The target is the Mei2-like C-terminal RNA recognition motif domain-containing protein from Rhodocollybia butyracea.

Target sequence: MLRNIPFHLKMENIKALIWEACPERIDFIYLPLHNQHLGRNAGYAIVNFITTNDLAQFYAIKNGHAWSGTAVADKVVEIVYAHCQGKTGLVHKFFVNPKHSIRHLPEEYRPCIFHSEGPLAGKPETIDEAVLKIVPGPDRPVSK

Starting minibinder sequence: SKSLKDMSNDELLRRLVRLEPKMATDDKAAKLFQEALRAYFIKQRASGEGGGSSAEDQRILNAAMAAFLRVLEARQRRQQQ

Co-folded model of the target and the binder:
């Protein structure tokens, strides 16, 4: 999780910050927006790195250093290590679990998802593609 | 004292190896380790692809990153108490 985000930064600013350190090395990013304050984020972002080495690289480069995209910042990047969720858990939470799902919201309010592996690794992935991958596919034993 | 940005890749890797065993018990060592890692990645990016990175250098770097992650995990567990 990234914390201490200046409120005026947008998703593209946060992605640019990450790409500066490790381009195409994340598979999930969510920057919640404040529903009462126009154009303001909630001050944090949920990010999942493809590998733990990608996280280590990003942490080493950015933790405790200034945010990109702001001219006056007494805020520094704060990274909270959240190893236990992973892409599968995040996709399930935000697009499948009825308690937390934000799938119904406009695109600009939703997480961005990227492929984790293969020739498309780090490239954009649709919600439908991501959800299909986390459904227990061929192990649906009800009919088997 | 020598600035991290003026160190060679070899000097930075040796610094990482020296600091690694100290990180778990010394916060100054862990911060110095992070800044040496940062300097290495910035320097490697500036020299472009295929710079002086050998297979041995990559093994040292991978071990250093794994050690760094273990220290970060341990610190975060303590802070959650």
């Amino acid at each position: 999780m990234l914390r201490n985000i200046p409120f005026h930064l947008k998703m593209e600013n946060i992605k640019a910050l990450i790409w500066e350190a490790c381009p195409e090395r994340i598979d999930f990013i969510y920057l919640p927006l404040h529903n009462q304050h126009l154009g303001r984020n909630a001050g944090y972002a949920i990010v999942n790195f493809i590998t733990t080495n990608d996280l280590a690289q990003f942490y080493a480069i950015k933790n405790g250093h200034a945010w990109s995209g702001t001219a006056v910042a007494d805020k520094v990047v704060e990274i909270v290590y959240a190893h236990c969720q992973g892409k599968t858990g995040l996709v399930h939470k935000f697009f499948v679990n009825p308690k937390h799902s934000i799938r119904h919201l406009p695109e600009e309010y939703r997480p961005c998802i990227f492929h984790s592996e293969g020739p498309l690794a780090g490239k954009p992935e649709t919600i439908d593609e991501a959800v299909l991958k986390i459904v227990p596919g061929p192990d649906r034993p009800v009919s088997k | 004292s020598k600035s991290l940005k003026d160190m060679s890749n070899d000097e930075l890797l040796r610094r990482l190896v020296r600091l690694e065993p100290k990180m778990a018990t010394d916060d100054k060592a862990a911060k110095l380790f992070q800044e040496a890692l940062r300097a290495y990645f910035i320097k490697q990016r500036a020299s472009g692809e295929g710079g002086g990175s050998s297979a041995e250098d990559q093994r040292i770097l991978n071990a250093a990153m794994a050690a760094f992650l273990r220290v970060l995990e341990a610190r975060q567990r303590r802070q959650q108490q």

Every structure and every effect on binding described here is a computational prediction, not a measurement.

## Round 1: Q34Y and R45V

By the model's reckoning, the Q34Y/R45V variant is a weaker binder than the starting design, which remains the incumbent. Both mutations lie on the binder's second helix. Gln34 hydrogen-bonds to the backbone of target Ala60 and Asn63; tyrosine keeps the Asn63 bond and leans on Tyr59, but gives up the bond to Ala60. Binder Arg45 reaches the backbone of target Glu20 and Ala21, which the short, nonpolar valine only grazes. Binder Arg38 picks up a bond to Ala60, but the lost polar contacts plausibly outweigh it.

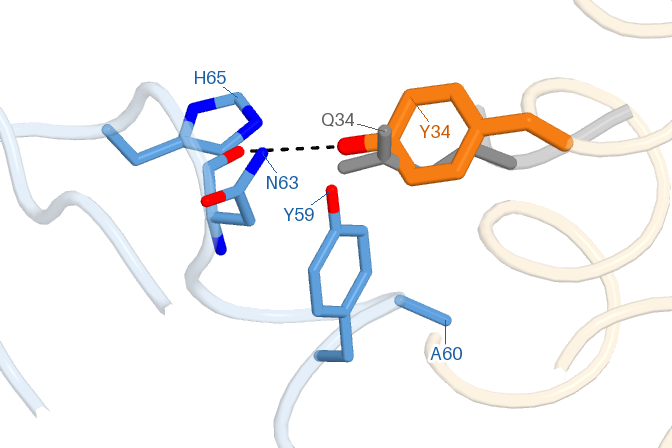
Q34Y beside target Tyr59, Ala60, Asn63 and His65, with the old side chain gray, the new one orange and target residues blue. Only one of the repeated predictions is pictured each time, with dashes for its possible hydrogen bonds; the text goes by what most predictions agree on, which may be fewer bonds.

## Round 2: S3P and L72A

In the S3P/L72A variant, the binder's predicted hold on the target is stronger, and both mutations are carried forward. Binder position 3 sits in a loop and stays clear of the target as serine or proline. Position 72, on the third helix, meets target Tyr59 as either leucine or alanine. A smaller side chain may let the helix settle more comfortably against that ring, though the contacts show no gain and the proline could contribute indirectly.

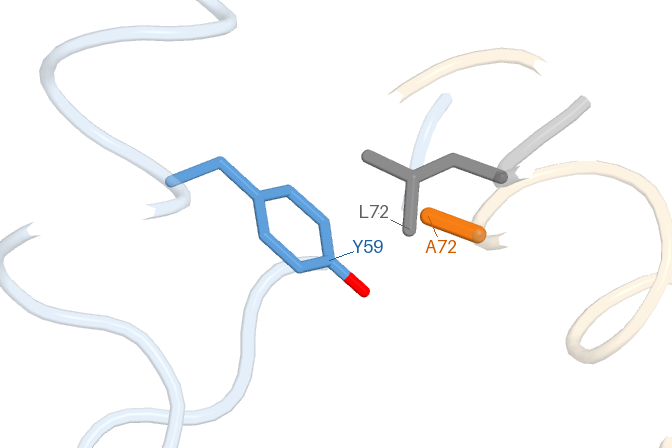
L72A next to target Tyr59.

## Round 3: L37I and L69I

Given L37I and L69I, the binder will likely bind the target far worse. Binder residue 37 rests on target Ala60 either way. The larger change is on the third helix, where Leu69 lies against target Thr52, Leu55 and Ala56, while isoleucine keeps only Ala56 and turns toward Tyr59 and Tyr81. Isoleucine branches closer to the backbone and suits helices less well, so shape seems to matter here as well as hydrophobicity. Either swap could be responsible.

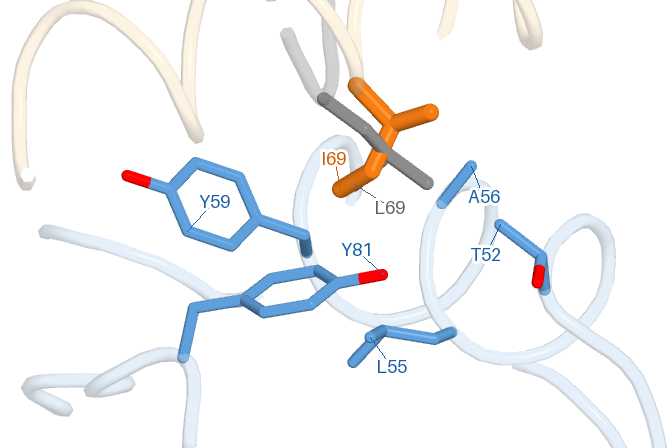
L69I among target Thr52, Leu55, Ala56, Tyr59 and Tyr81.

## Round 4: R38S and R45W

Put simply, R38S with R45W is predicted to make this binder stick far less tightly. The model cannot place the variant reliably, so only the old contacts can guide us. Binder Arg38 lies across target Ala60, Ile61 and His65 and hydrogen-bonds to the Ile61 backbone, a span serine is too short to cover. Binder Arg45, now against target Pro23, becomes a bulky, rigid tryptophan that may be hard to accommodate.

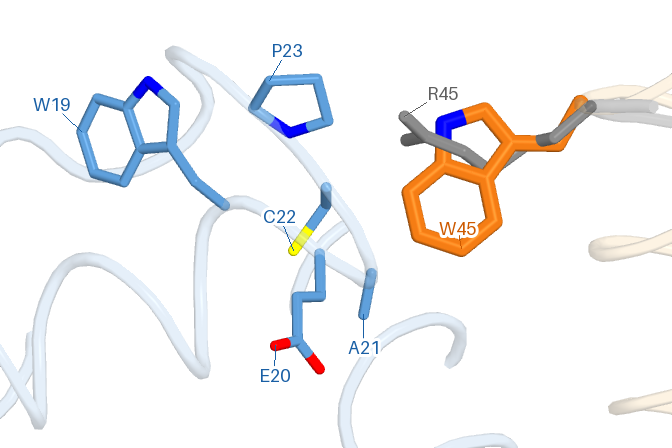
R45W near the target stretch from Trp19 to Pro23.

## Round 5: F68S and A72M

Together, F68S and A72M sharply weaken predicted binding. On the third helix, binder Phe68 covers target Tyr59 and Ala60, whereas serine hardly reaches Tyr59. Methionine at 72 extends beyond Tyr59 to target Leu55 and Tyr81, and binder Glu35 loses its hydrogen bond to target His65. The added reach does not rescue the pair, perhaps because a hydrophobic patch is uncovered at 68 while 72 becomes crowded.

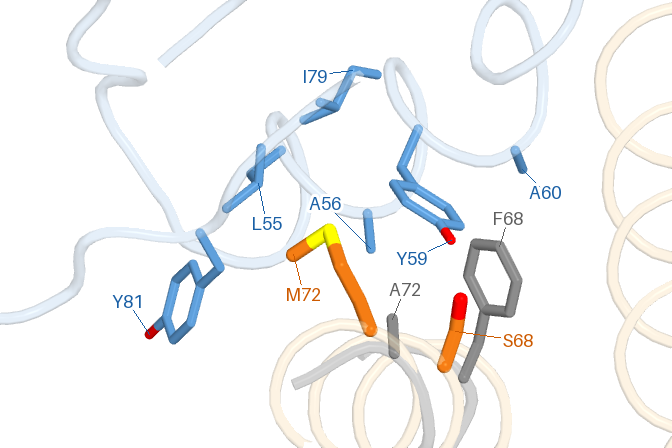
A72M and F68S with target Leu55, Tyr59, Ala60 and Tyr81.

## Round 6: Q34E, M65L and L69E

The Q34E/M65L/L69E variant's predicted affinity sinks far below the incumbent's, and no dependable complex emerges. Glutamate at binder position 34 lacks the amide that lets glutamine donate hydrogen bonds to the target backbone. At 69 it puts a charge where leucine met target Thr52, Leu55 and Ala56. Both look costlier than exchanging binder Met65, which lies on target Asn53 and Ala56, for another hydrophobic residue, but that is inference.

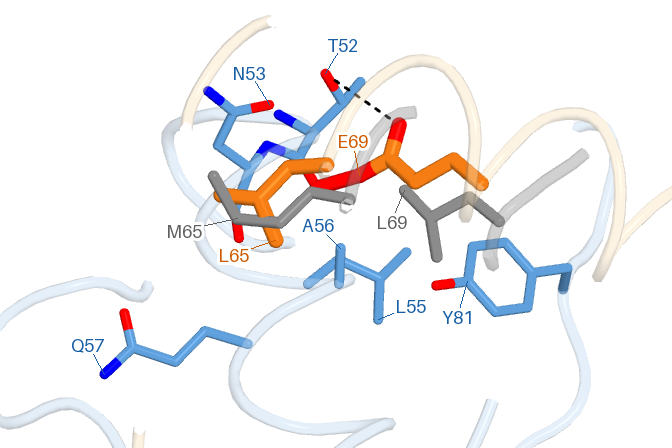
L69E and M65L with target Thr52, Asn53, Leu55 and Ala56.

## Round 7: E73L and Q76F

The model rates the E73L/Q76F variant a far weaker binder than the incumbent and finds no convincing placement for it. Late in the third helix, binder Glu73 leans on target Tyr81, while Gln76 touches Val80 and Tyr81 and hydrogen-bonds to the Tyr81 backbone. Phenylalanine cannot make that bond, and its ring may not fit this edge of the site. The leucine's share of the loss is unknown.

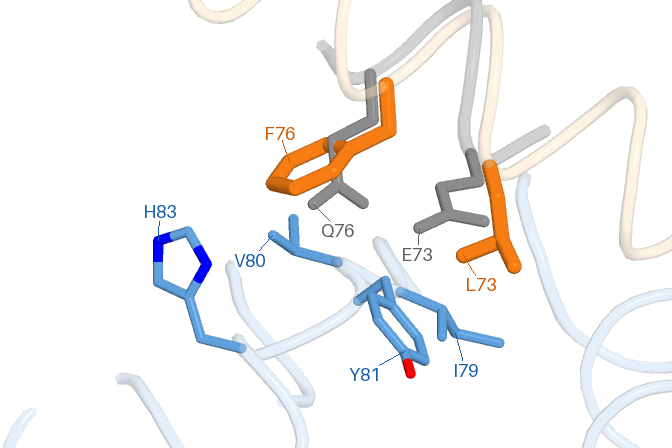
Q76F and E73L beside target Ile79, Val80, Tyr81 and His83.

## Round 8: A30F and Q44R

With A30F and Q44R, the binder's modelled grip on the target is stronger, and this variant becomes the incumbent. Neither second-helix position had a lasting contact before. Now Phe30 brushes target Tyr59 and Arg44 brushes target Gln57. Longer side chains may be usefully extending the rim of the interface, but such light contacts explain the gain only in part.

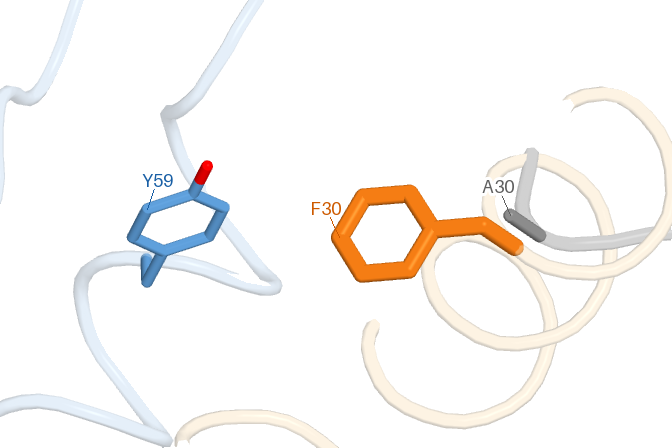
A30F near target Tyr59.

## Round 9: Y40F, F41Y and I60T

If the binder is given Y40F, F41Y and I60T, it will likely bind far worse. Of these binder positions, only 41 engages the target. Phenylalanine there sits against target Gln57, Ala60 and Ile61; tyrosine loses Ala60 and brings a hydroxyl that may be awkward to bury. That modest change hardly accounts for so large a drop, and the mutations at 40 and 60 might disturb the binder's own fold.

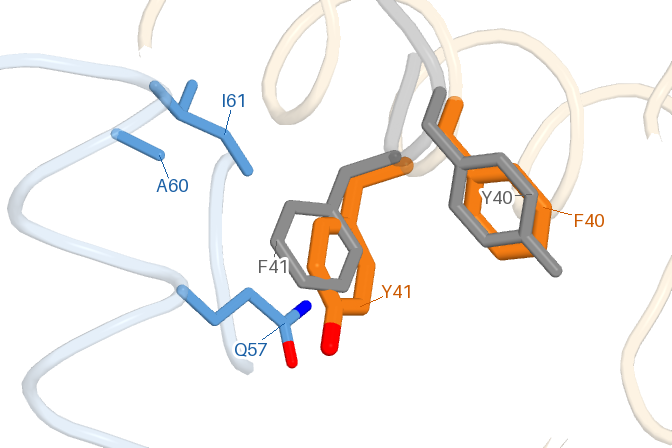
F41Y and Y40F with target Gln57, Ala60 and Ile61.

## Round 10: F30W and R77L

In short, F30W with R77L is expected to leave the binder sticking about as before, so neither is kept. Tryptophan at 30 makes fuller contact with target Tyr59 than phenylalanine does. Meanwhile, leucine at 77, on the third helix, forfeits the arginine's hydrogen bond to target His83. The changes may cancel, or both may matter little.

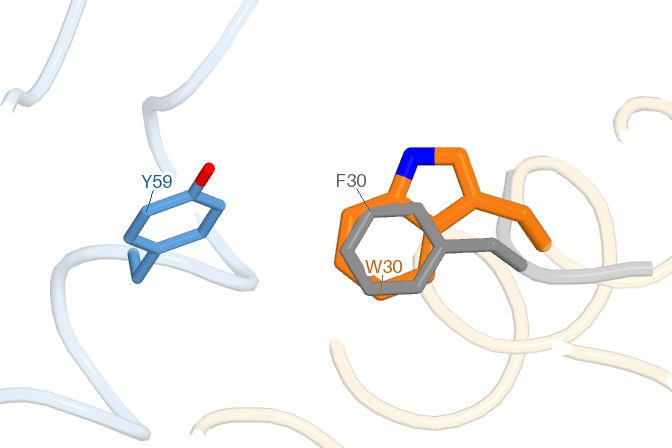
F30W beside target Tyr59.

## Round 11: R45Q, D57Q and F68L

The combination of R45Q, D57Q and F68L strengthens predicted binding, and all three are carried forward. Binder Gln45 hydrogen-bonds to the backbone of target Glu20 and Ala21, where the incumbent's arginine bonded only to Glu20. Leu68 preserves the contacts with target Tyr59 and Ala60, so an aromatic ring appears unnecessary there. Binder residue 57 stays off the target, while binder Phe30 settles onto Tyr59. A closer overall fit is plausible, with no single mutation clearly responsible.

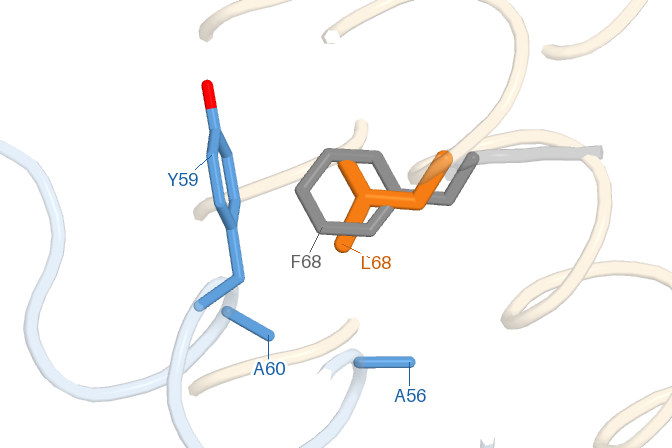
F68L against target Ala56, Tyr59 and Ala60.

## Round 12: R38H, Q45H and A72L

The R38H/Q45H/A72L variant's affinity probably falls below the incumbent's. Binder His38 still bonds to the target backbone but loses arginine's hydrogen bond to target His65. His45 lets go of target Glu20 and Ala21, and the restored Leu72 touches only Tyr59, as alanine did. Binder Phe30 also leaves Tyr59, and Gln34 loses its bonds to the Tyr59 and Ala60 backbone. The second helix seems less well seated, despite a new bond from binder Asn62 to target Asn53.

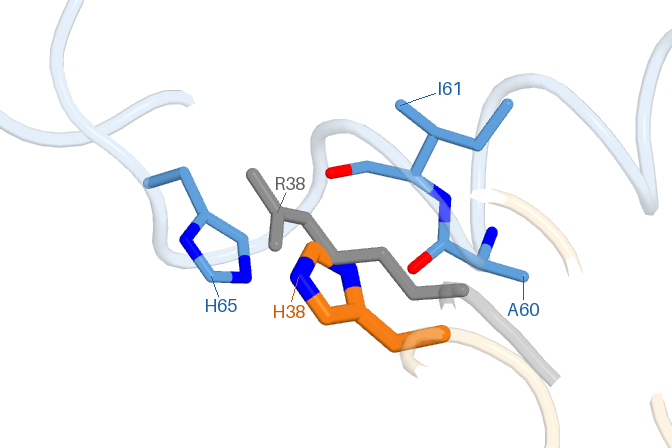
R38H with target Ala60, Ile61 and His65.

## Round 13: F41L and A74Q

By the model's reckoning, the F41L/A74Q variant is about as good a binder as the incumbent, which stays. Binder Leu41 keeps target Gln57 and Ile61 but loses Ala60, while binder Met65 gains contact with Gln57. Binder position 74 remains out of contact. Tyrosine at 41 also lost Ala60, so that loss alone is unlikely to explain round 9.

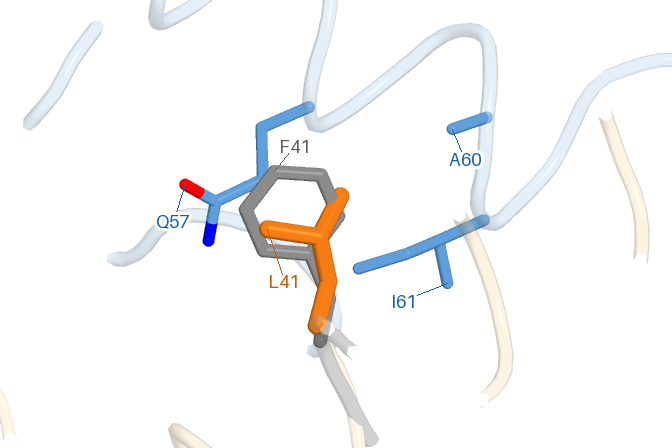
F41L beside target Gln57, Ala60 and Ile61.

## Round 14: F41L and M65L

In the F41L/M65L variant, the computed hold on the target is essentially unchanged, and the pair is not adopted. Binder Leu41 behaves as before. Leu65 retains methionine's contacts with target Asn53 and Ala56 and adds Gln57, though binder Gln45 drops its bond to target Glu20. Both positions seem to accept leucine, which points suspicion in round 6 toward the glutamates.

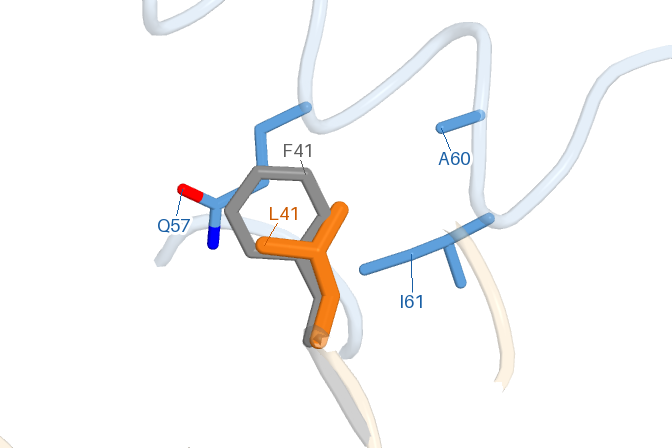
F41L with target Gln57, Ala60 and Ile61.

## Round 15: E35R and Q76L

Given E35R and Q76L, the binder will likely bind much as before, so the incumbent stands. Arginine at 35 abandons glutamate's hydrogen bond to target His65. Leucine at 76 keeps target Val80 but loses Tyr81, backbone bond included. These peripheral bonds appear dispensable, perhaps because water can replace them. Round 7 therefore more likely reflects phenylalanine's bulk, or E73L, than the missing bond.

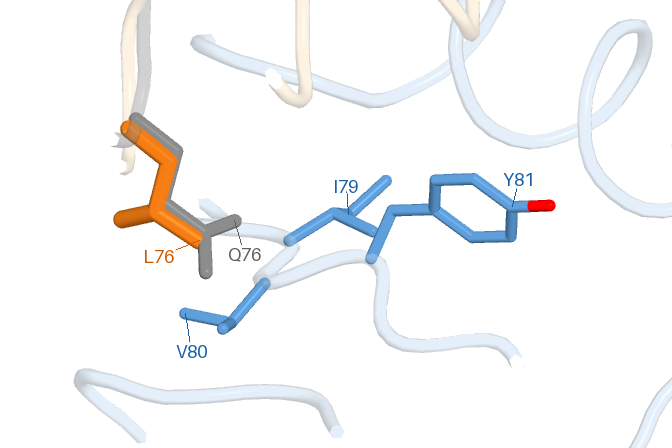
Q76L near target Ile79, Val80 and Tyr81.

## Round 16: R38Y, L68A and L69P

Put simply, R38Y, L68A and L69P together are predicted to make the binder stick far less tightly, and the model cannot settle on a complex. Tyrosine replaces the flexible arginine that bonded to target Ile61 and His65. Alanine withdraws much of the surface covering target Tyr59 and Ala60. Proline, lacking a backbone NH, probably distorts the third helix just where it meets target Thr52, Leu55 and Ala56.

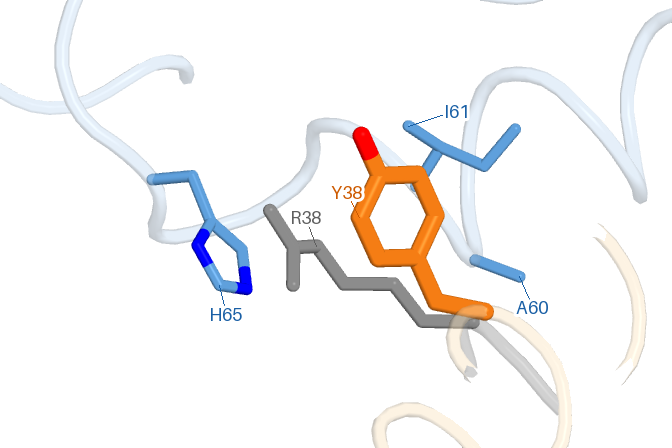
R38Y with target Ala60, Ile61 and His65, the variant laid onto the earlier design's pose.

## Round 17: L69Y and E73L

L69Y with E73L weakens modelled binding. Binder Tyr69 keeps target Thr52 and Leu55 but trades Ala56 for Tyr81, suggesting that the ring sits differently from leucine in this patch. Leu73 touches target Tyr81 just as glutamate did. The contacts point toward position 69, but E73L has now appeared in two weaker variants and cannot be cleared.

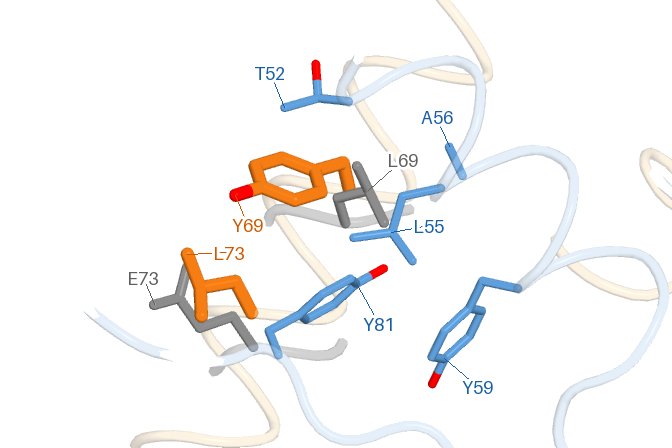
L69Y and E73L among target Thr52, Leu55, Ala56 and Tyr81.

## Round 18: R38K and F41L

The R38K/F41L variant's affinity probably drops below the incumbent's. Binder Lys38 keeps the charge and the hydrogen bond to target His65, but loses the bond to the Ile61 backbone and no longer lies against His65. Leu41 now touches only target Gln57, and binder Gln45 loses its bond to target Glu20. Since F41L was tolerated twice, lysine is the likelier cause: its amine lacks the broad, flat bonding surface of arginine's guanidinium.

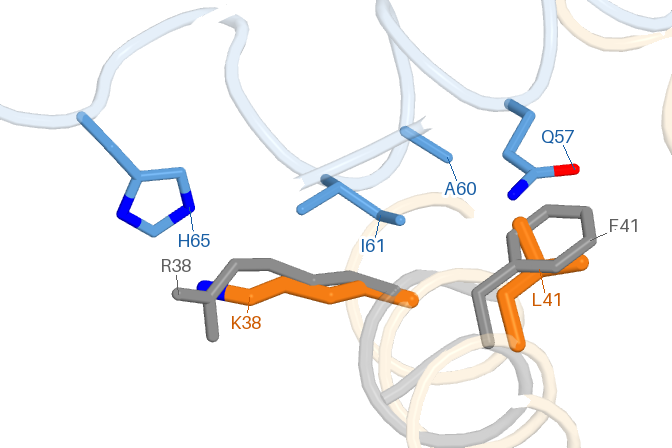
R38K and F41L with target Gln57, Ala60, Ile61 and His65.

## The final design

The best design is the one from round 11, carrying S3P, A30F, Q44R, R45Q, D57Q, F68L and L72A. It is predicted to bind far better than the start, with a confidently modelled interface.

Final sequence: SKPLKDMSNDELLRRLVRLEPKMATDDKAFKLFQEALRAYFIKRQASGEGGGSSAEQQRILNAAMAALLRVAEARQRRQQQ

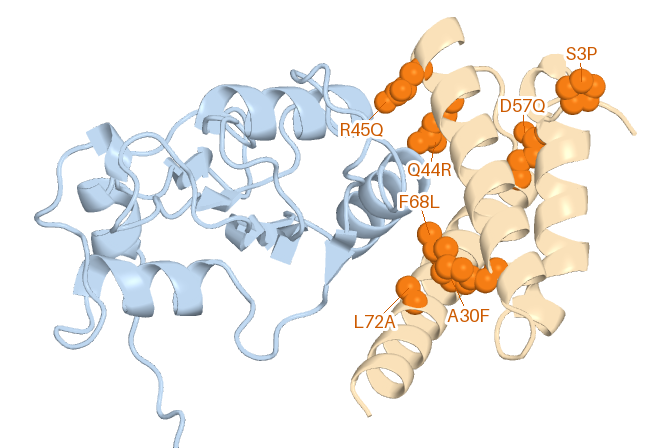
The whole final complex, with the target pale blue, the binder pale orange and side chains that differ from the start as orange spheres.

## What the target wants

Mutations always came in groups, so these preferences are inferences. The predictions favor two binder helices laid over the target helix running from Thr52 to Ile61, with a hydrophobic center. That means leucine at binder positions 37 and 69, leucine or phenylalanine at 41 and 68, and methionine or leucine at 65. Around target Tyr59, they favor a small alanine at binder position 72 and an aromatic residue at 30.

Beside this center, they favor polar side chains that reach the target backbone: binder Gln34 to Tyr59, Ala60 and Asn63, binder Arg38 to Ile61 as well as to the His65 side chain, and binder Gln45 to Glu20 and Ala21. The hydrogen bonds from binder positions 35, 76 and 77 look more negotiable.

The predictions argue against replacing binder Arg38 or Leu69, even with close relatives, and against shrinking position 68 to serine or alanine. They also disfavor charge or proline in the hydrophobic center, and added bulk at 72 or an aromatic ring at 45 or 76.